The target is limonene-1,2-epoxide hydrolase.

Target sequence: MSDSKQQVLDFIEAWNRLDYDAIYAAMADDIFYHNIPMEPCVGIDAVRAFFEGSGMGSDGAEWIVHHIVAEGDTVLTERTDKFRINGQWIAIRVMGTFEMREGKIAKWRDYFDLAEFQNQMAAAMGAAAS

Starting antibody Fv, numbered sequentially along each chain: VH: QVQLVQSGAEVRKPGASTKVSCKASGYNFTDSSMHWVRQAPGQGLEWMGIIYPRSGHTTYAQKLQGRVTMTRDTSTSTVYMELSSLRSEDTAVYYCARLPTFFTDSGNNKDYWGQGTLVTVSS VL: QSVLTQPSSVSGTPGQRVTISCSGSSSNIANSIVNWYQQLPGTAPKLLIYGNSLRASGVPDRFSGSKSGTSASLAISGLQSEDEADYYCAAEHPILGPAVFGGGTKLTVL

In silico complex, binder last:
Amino acid sequence: MSDSKQQVLDFIEAWNRLDYDAIYAAMADDIFYHNIPMEPCVGIDAVRAFFEGSGMGSDGAEWIVHHIVAEGDTVLTERTDKFRINGQWIAIRVMGTFEMREGKIAKWRDYFDLAEFQNQMAAAMGAAAS
Amino acid sequence: QVQLVQSGAEVRKPGASTKVSCKASGYNFTDSSMHWVRQAPGQGLEWMGIIYPRSGHTTYAQKLQGRVTMTRDTSTSTVYMELSSLRSEDTAVYYCARLPTFFTDSGNNKDYWGQGTLVTVSS
Amino acid sequence: QSVLTQPSSVSGTPGQRVTISCSGSSSNIANSIVNWYQQLPGTAPKLLIYGNSLRASGVPDRFSGSKSGTSASLAISGLQSEDEADYYCAAEHPILGPAVFGGGTKLTVL
């Protein structure tokens, strides 16, 4: 298994433990994190603000890797990212790419259905859909 | 330099529709979301909705759901806001805006607003 | 629909520190990013604070923002006459989107 593939698997396992210190330590300070339907988060502080502001994974997480392949420092994943918010499980089907640099995630892009994500998030938060 | 240039002022009758355009320049159009915000005379700001130009995904304020439609044309870097079934209380200045949420890739943490489009709904 | 409550007006004298509150709930402020906007008469709004506490480009450090629980606050130290304007808080959830504006606060510099 390539070092980059294992590093991404370790990162996903850090999410499964809700180990935020390990999650952020796996990212480069200048990380480019892009949920493709949305605007990118640039830099570790923006990523932290995004995760903290969304409440993702506060009660639990189960990120399931269906397929993972690597070519050099590029890692491609097919996942179902499950996380618990306010006692409710949501599950988002994701195709994601990771570009590694010196053992850290430099670029991370996730492709998914934003309306599906928003609908589940709204139900879990108890908020009226806008 | 980032610019948002809106179409000109309009006068409409109750029950009609209005469609305001907002042409963006000076940045990669599909990299940023676009908000629409309106302000009735002497009133506060009211968020209408957001469009993500890359996907075309939209989210609208609940109050306006069913009357507002936002679209974009990536070939002209233009977003559109259409409001139907107009009422006198829809009289307002309508702004398009590129608002930072909490991130930039270059420290670009500035908002950009169109010049505003006055839409007057009068009987 | 979420509601953000601001005082309708606040006042101060030059050199003073004033604060403008923005009260919400767990469904908006607690789980959202709070931004602050200034609007001078006859102009489009201008971003002051984004990401709860970060100053937008060109905003003096006498403007500061904070968020705690279901409340957010904009503080203006060293008040100047040109600070007389309307001020709006706005809340946005990173995933759910919609920015909700507070009702606005008119700041008068006496």

All structures and outcomes described here were computed, and none was measured by experiment.

## Mutant 1: heavy 52, light 95

With heavy Tyr52 to Asn and light Ile95 to Tyr, predicted affinity fell sharply. Heavy Tyr52 had rested on target Met38, while light Ile95 lay among target Met38, Phe50, Phe117, Gln118 and Met121. The mutant could not be placed reliably. Disturbing this largely hydrophobic patch is a plausible cause, though neither mutation can be blamed alone.

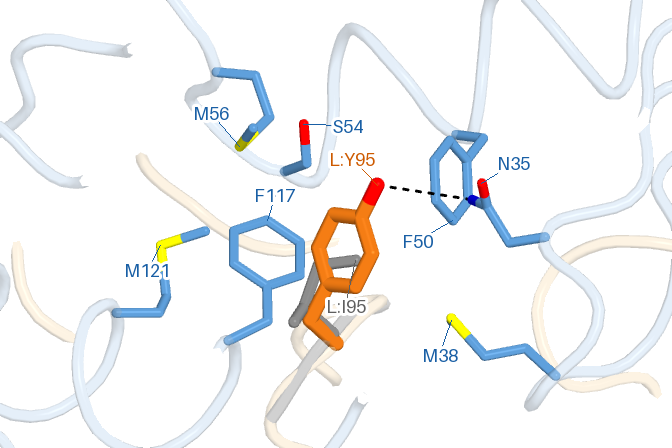
Light Ile95 to Tyr, with the old side chain gray, the new one orange and target residues, including Met38, Phe50 and Phe117, blue. In every panel, a dashed line is a polar contact in that particular model; the text counts only contacts that most of the models share.

## Mutant 2: light 31 and 95

The predicted effect of light Asn31 to Phe and Ile95 to Arg was much weaker binding. Light Asn31 had touched target Met125, but no dependable complex emerged to show new contacts. Burying a charged arginine in the isoleucine's nonpolar site would probably be costly. The starting sequence remained the working design.

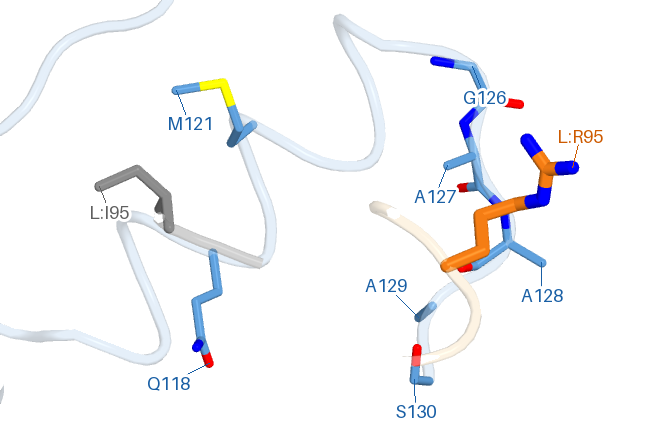
Light Ile95 to Arg, superimposed on the earlier pose, with target Gln118, Met121 and Gly126 through Ser130.

## Mutant 3: heavy 103

The calculations placed heavy Phe103 to Trp above the working design. The phenylalanine, in CDR-H3, had touched target Cys41; the larger indole kept that contact and also reached target Phe50, which probably explains the gain. Elsewhere, light His93 picked up target Met125 and light Ile95 lost target Met38. The mutation was kept.

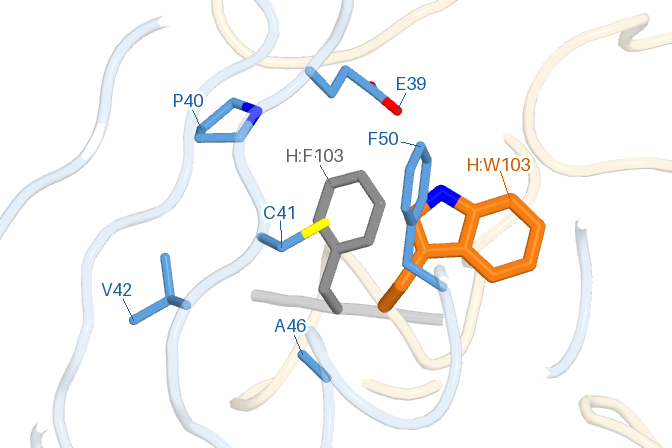
Heavy Phe103 to Trp near target Cys41 and Phe50.

## Mutant 4: heavy 32, light 96

Relative to the working design, heavy Ser32 to Val with light Leu96 to Asp was predicted to bind far worse. Heavy Ser32 had only grazed target Glu39, whereas light Leu96 lay against Gln118, Met121 and Ala122 on a target helix. The binding mode became uncertain. A carboxylate on that mostly nonpolar face seems the likelier culprit, and both mutations were dropped.

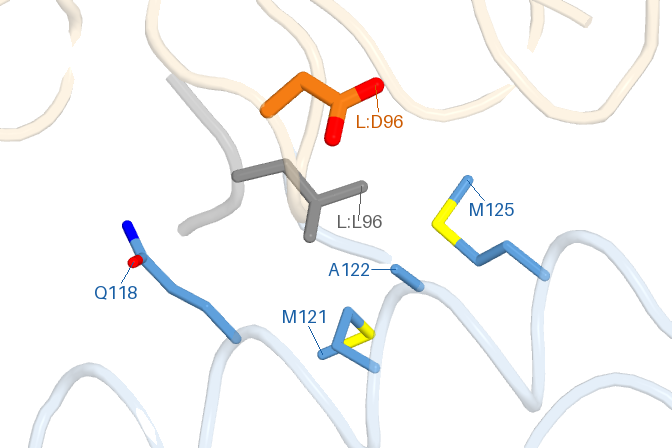
Light Leu96 to Asp, superimposed on the earlier pose, with target Gln118, Met121, Ala122 and Met125.

## Mutant 5: heavy 105, light 33 and 95

With heavy Asp105 to Val, light Ile33 to Leu and light Ile95 to Phe in place, modelled binding fell steeply. Heavy Asp105 had by now no persistent contact, light Ile33 touched target Gly53, and light Ile95 sat against target Phe50, Phe117 and Met121. The mutant had no convincing placement, so contacts cannot explain the loss. It was discarded.

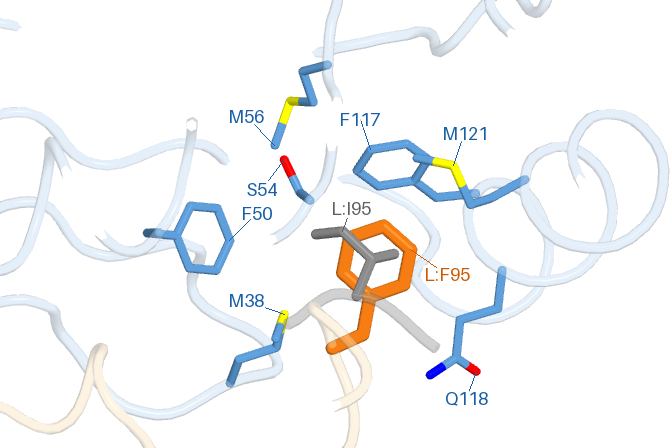
Light Ile95 to Phe, superimposed on the earlier pose, with target Phe50, Phe117 and Met121.

## Mutant 6: heavy 102, light 95 and 97

With heavy Phe102 to Ala, light Ile95 to Phe and light Gly97 to Ser, predicted affinity rose. Light Phe95 retained the isoleucine's contacts, including a backbone hydrogen bond to target Gln118, and added target Met38, Ser54, Met56 and Leu114. Heavy Ala102 only skimmed target Ala46 and Ala49, where the phenylalanine had pressed on the latter, and light Ser97 found no steady partner. Target Met125 shifted from light Asn31 and His93 to light Leu96.

Fuller occupation of the hydrophobic pocket is an attractive explanation, but the same phenylalanine was present in mutant 5, so the accompanying mutations evidently mattered. All three were carried forward.

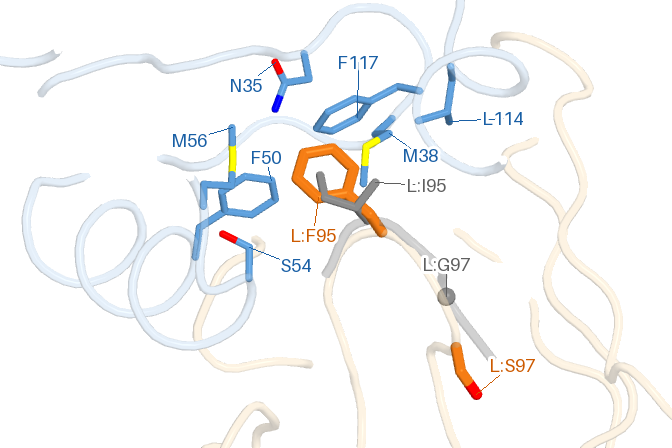
Light Ile95 to Phe and Gly97 to Ser, with target Met38, Phe50, Met56 and Phe117.

## Mutant 7: heavy 105

Heavy Asp105 to Val was expected to make binding neither stronger nor weaker. The valine met target Pro40 and Val42, where the aspartate had made no lasting contact, but this extra packing apparently added little. The aspartate stayed.

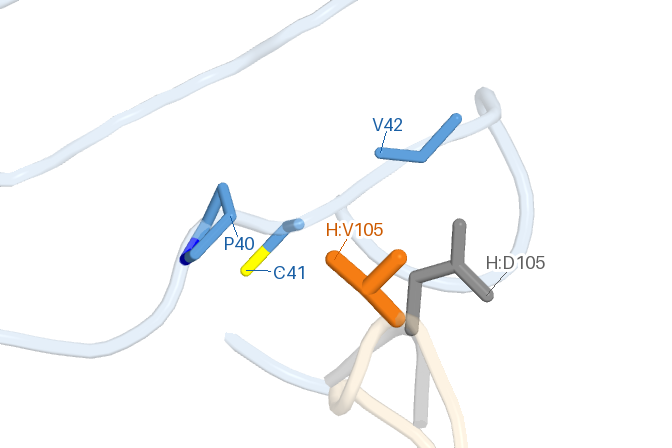
Heavy Asp105 to Val beside target Pro40, Cys41 and Val42.

## Mutant 8: light 33 and 98

Light Ile33 to Leu with Pro98 to Ile ranked above the working design in the predictions. The leucine, in CDR-L1, kept target Gly53 and extended to Ala49, while light 98 had no stable contact before or after. Light Phe95 gained target Asn35, Phe112 and a backbone hydrogen bond to Ser54, but lost Met121. Better coverage of the target helix or a resettling of CDR-L3 without the proline could be responsible. Both mutations were kept.

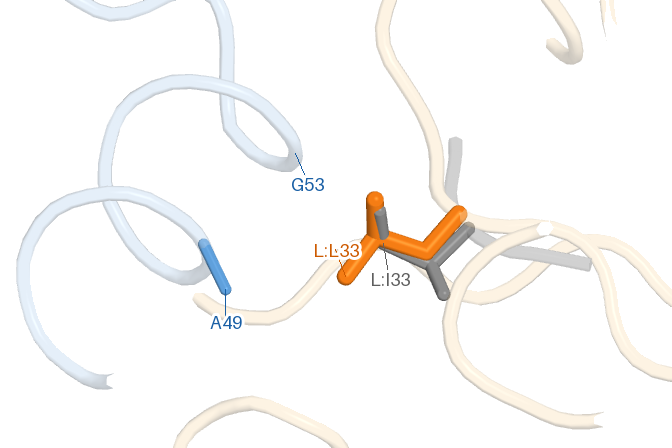
Light Ile33 to Leu beside target Ala49 and Gly53.

## Mutant 9: light 30 and 94

Compared with the working design, light Ala30 to Glu with Pro94 to Ser was predicted to bind better. Light 30 engaged the target steadily in neither form. Light Pro94 had rested on target Phe50 and Gly53; the serine still touched Phe50, hydrogen-bonded to the target backbone at Phe50, Gly53 and Ser54, and made a main-chain bond with Gly53.

Unlike proline, serine has a backbone NH to donate, which may suit the exposed carbonyls at the end of a helix. Its contribution was not isolated here, and both mutations entered the working design.

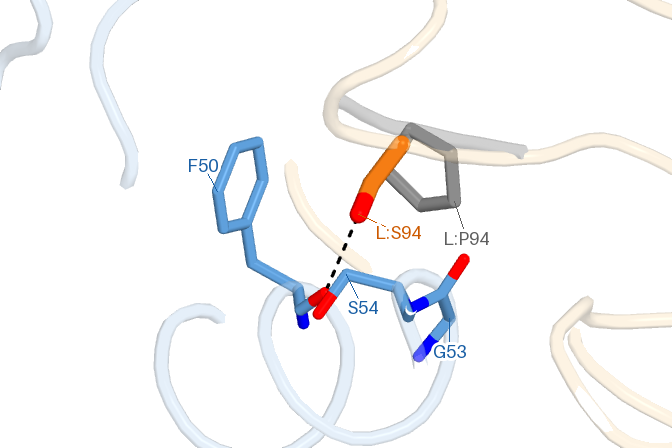
Light Pro94 to Ser beside target Phe50, Gly53 and Ser54.

## Mutant 10: light 94 and 96

With light Ser94 to Thr and Leu96 to Phe in place, computed binding dropped sharply. The threonine kept the bond to target Phe50 and the main-chain bond with Gly53, but lost the serine's other hydrogen bonds. Light Phe96 covered the same residues as leucine but lost its backbone bond to target Gln118, and light Ser97 lost its bond to that glutamine too. Added bulk at either site may have displaced the loop. Neither mutation was kept.

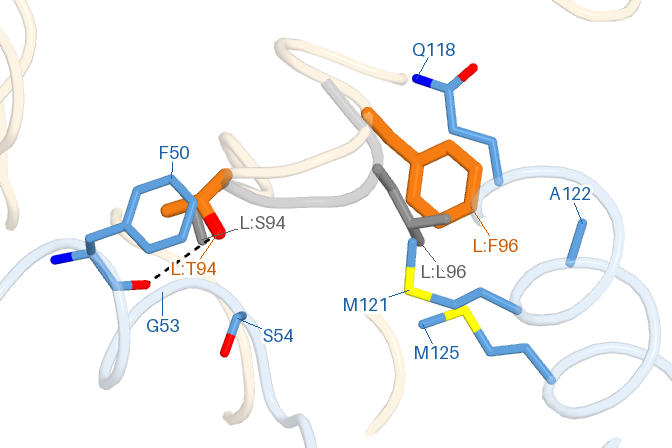
Light Ser94 to Thr and Leu96 to Phe, with target Phe50, Gly53, Gln118 and Met121.

## Mutant 11: light 94

With light Ser94 to Leu, predicted affinity fell a long way. The leucine touched target Phe50 and Gly53 but made none of the serine's hydrogen bonds. Heavy Thr59 also lost its bond to target Gln118, and light Leu33 left target Ala49. A large side chain here probably prevents the loop from sitting closely on the helix. Serine was retained.

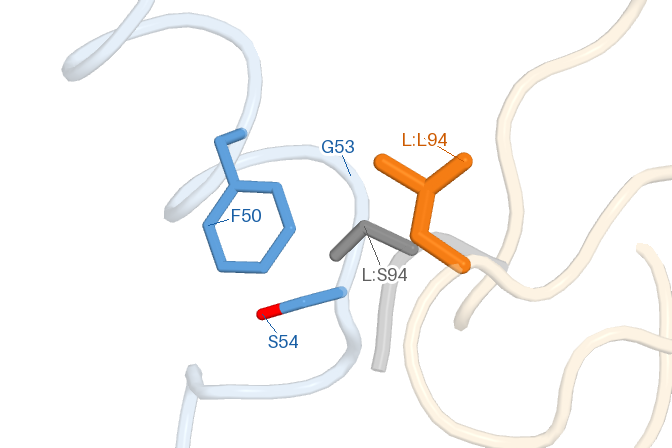
Light Ser94 to Leu beside target Phe50, Gly53 and Ser54.

## Mutant 12: heavy 103, light 95 and 96

The expected effect of heavy Trp103 to Asn, light Phe95 to Leu and light Leu96 to Phe was far weaker binding. Heavy Asn103 still touched target Ala49 and Phe50, as the tryptophan had. Light Leu95 held target Phe50 and Phe117 but lost Met56 and Met121, and light Phe96 kept only Met121 of the leucine's partners. Heavy Ser33 also lost a hydrogen bond to target Glu39. Thinner hydrophobic packing probably contributed, and the set was discarded.

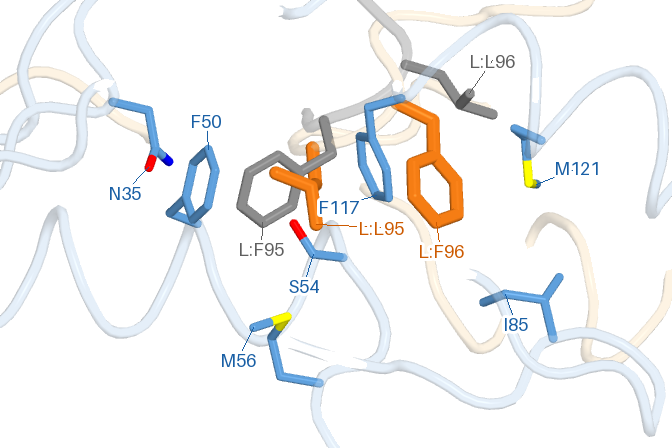
Light Phe95 to Leu and Leu96 to Phe, with target Phe50, Met56, Phe117 and Met121.

## Mutant 13: light 27

The calculations put light Ser27 to Ile level with the working design. The isoleucine turned a glancing contact with target Met125 into proper packing, but this spot seems too peripheral to matter much. The mutation was not adopted.

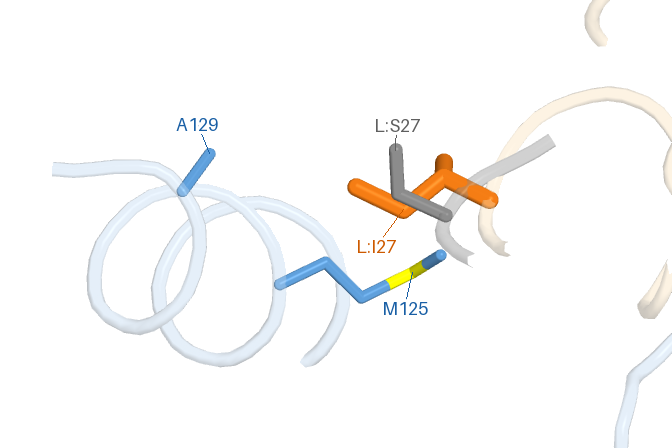
Light Ser27 to Ile near target Met125 and Ala129.

## Mutant 14: light 33 and 96

Against the working design, light Leu33 to Asn with Leu96 to Pro was predicted to bind much worse. Light Leu33 had covered target Ala49, Glu52 and Gly53, a surface the polar asparagine scarcely reached. Light Pro96 touched target Phe117 and Met121 but gave up Gln118, Ala122 and Met125. The backbone bond to target Gln118 went too, consistent with proline's missing NH. Either mutation could have done the damage, and both were dropped.

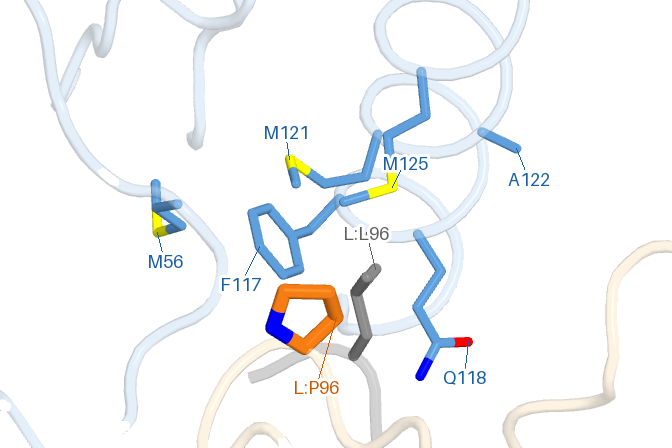
Light Leu96 to Pro, with target Phe117, Gln118, Met121 and Met125.

## Mutant 15: light 94

With light Ser94 to Ala in place, modelled binding stayed level. Alanine lost the hydroxyl's hydrogen bonds but kept the contact with target Phe50 and the main-chain bond with Gly53, while light Phe95 gained a backbone bond to target Ser54. Taken with proline, threonine and leucine, this suggests that small size and a free backbone NH mattered more than the hydroxyl. Serine stayed.

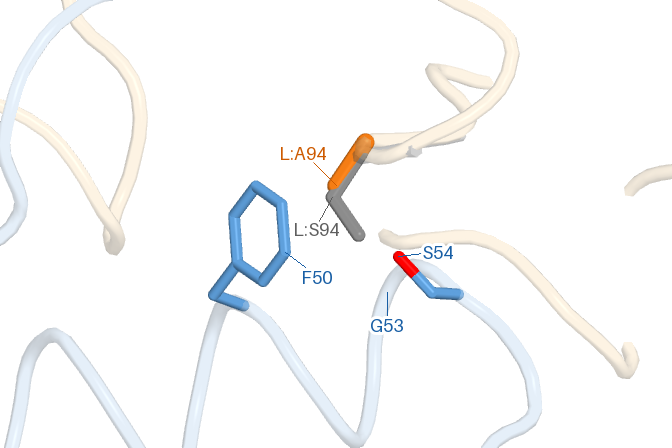
Light Ser94 to Ala beside target Phe50, Gly53 and Ser54.

## Mutant 16: heavy 52, light 97

With heavy Tyr52 to Asp and light Ser97 to Ala, predicted affinity fell. The tyrosine, in CDR-H2, had lain on target Met38 and Glu39; aspartate instead put a negative charge close to that glutamate, and neighbouring heavy Ser55 lost hold of target Pro37. Light Ala97 could not make the serine's hydrogen bond to target Gln118. Repulsion and lost contacts may both have counted, and neither mutation was kept.

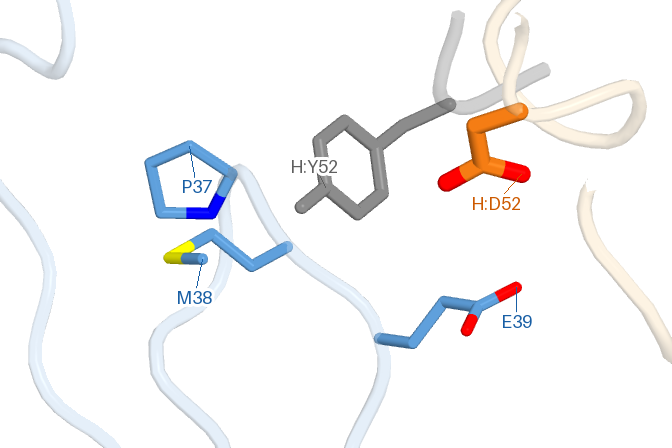
Heavy Tyr52 to Asp beside target Pro37, Met38 and Glu39.

## Mutant 17: light 95

Light Phe95 to His was expected to leave binding about the same. The imidazole preserved contacts with target Phe50, Ser54, Met56, Phe117 and Met121 and the backbone bond to Gln118, and added Phe51. A more polar flat ring could apparently fill the same pocket. Phenylalanine was retained.

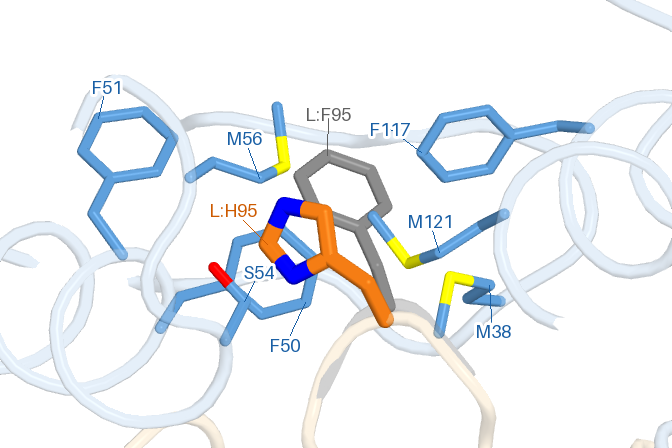
Light Phe95 to His among target Phe50, Phe51, Met56, Phe117 and Met121.

## The final design and what the target wants

The best design was mutant 9, predicted to bind far better than the start. It carried heavy Phe102 to Ala and Phe103 to Trp, and light Ala30 to Glu, Ile33 to Leu, Pro94 to Ser, Ile95 to Phe, Gly97 to Ser and Pro98 to Ile.

Final sequence: VH: QVQLVQSGAEVRKPGASTKVSCKASGYNFTDSSMHWVRQAPGQGLEWMGIIYPRSGHTTYAQKLQGRVTMTRDTSTSTVYMELSSLRSEDTAVYYCARLPTAWTDSGNNKDYWGQGTLVTVSS VL: QSVLTQPSSVSGTPGQRVTISCSGSSSNIENSLVNWYQQLPGTAPKLLIYGNSLRASGVPDRFSGSKSGTSASLAISGLQSEDEADYYCAAEHSFLSIAVFGGGTKLTVL

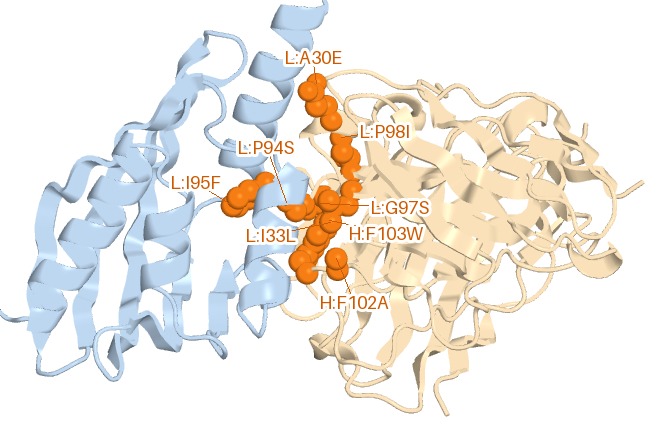
The final complex, with the target pale blue, the binder pale orange and side chains that differ from the start as orange spheres.

The predictions favored an interface centred on CDR-L3, set between the target helices bearing Phe50 and Phe117. They preferred a small residue, serine or alanine, at light 94 for a main-chain bond with target Gly53; a phenylalanine or histidine ring at light 95 for the hydrophobic pocket; and leucine at light 96 along target Met121, Ala122 and Met125. Around that core they favored tryptophan at heavy 103 against target Phe50. Less directly, since these were only changed in combination, they supported leucine at light 33, tyrosine at heavy 52 and a serine at light 97 bonded to target Gln118.

The clearest thing to avoid was bulk at light 94. Combined mutations also argued against arginine, tyrosine or leucine at light 95, aspartate, proline or phenylalanine at light 96, asparagine at light 33 or heavy 103, and asparagine or aspartate at heavy 52, beside target Glu39. Extra hydrophobic contact at the rim, from heavy 105 or light 27, brought no predicted gain.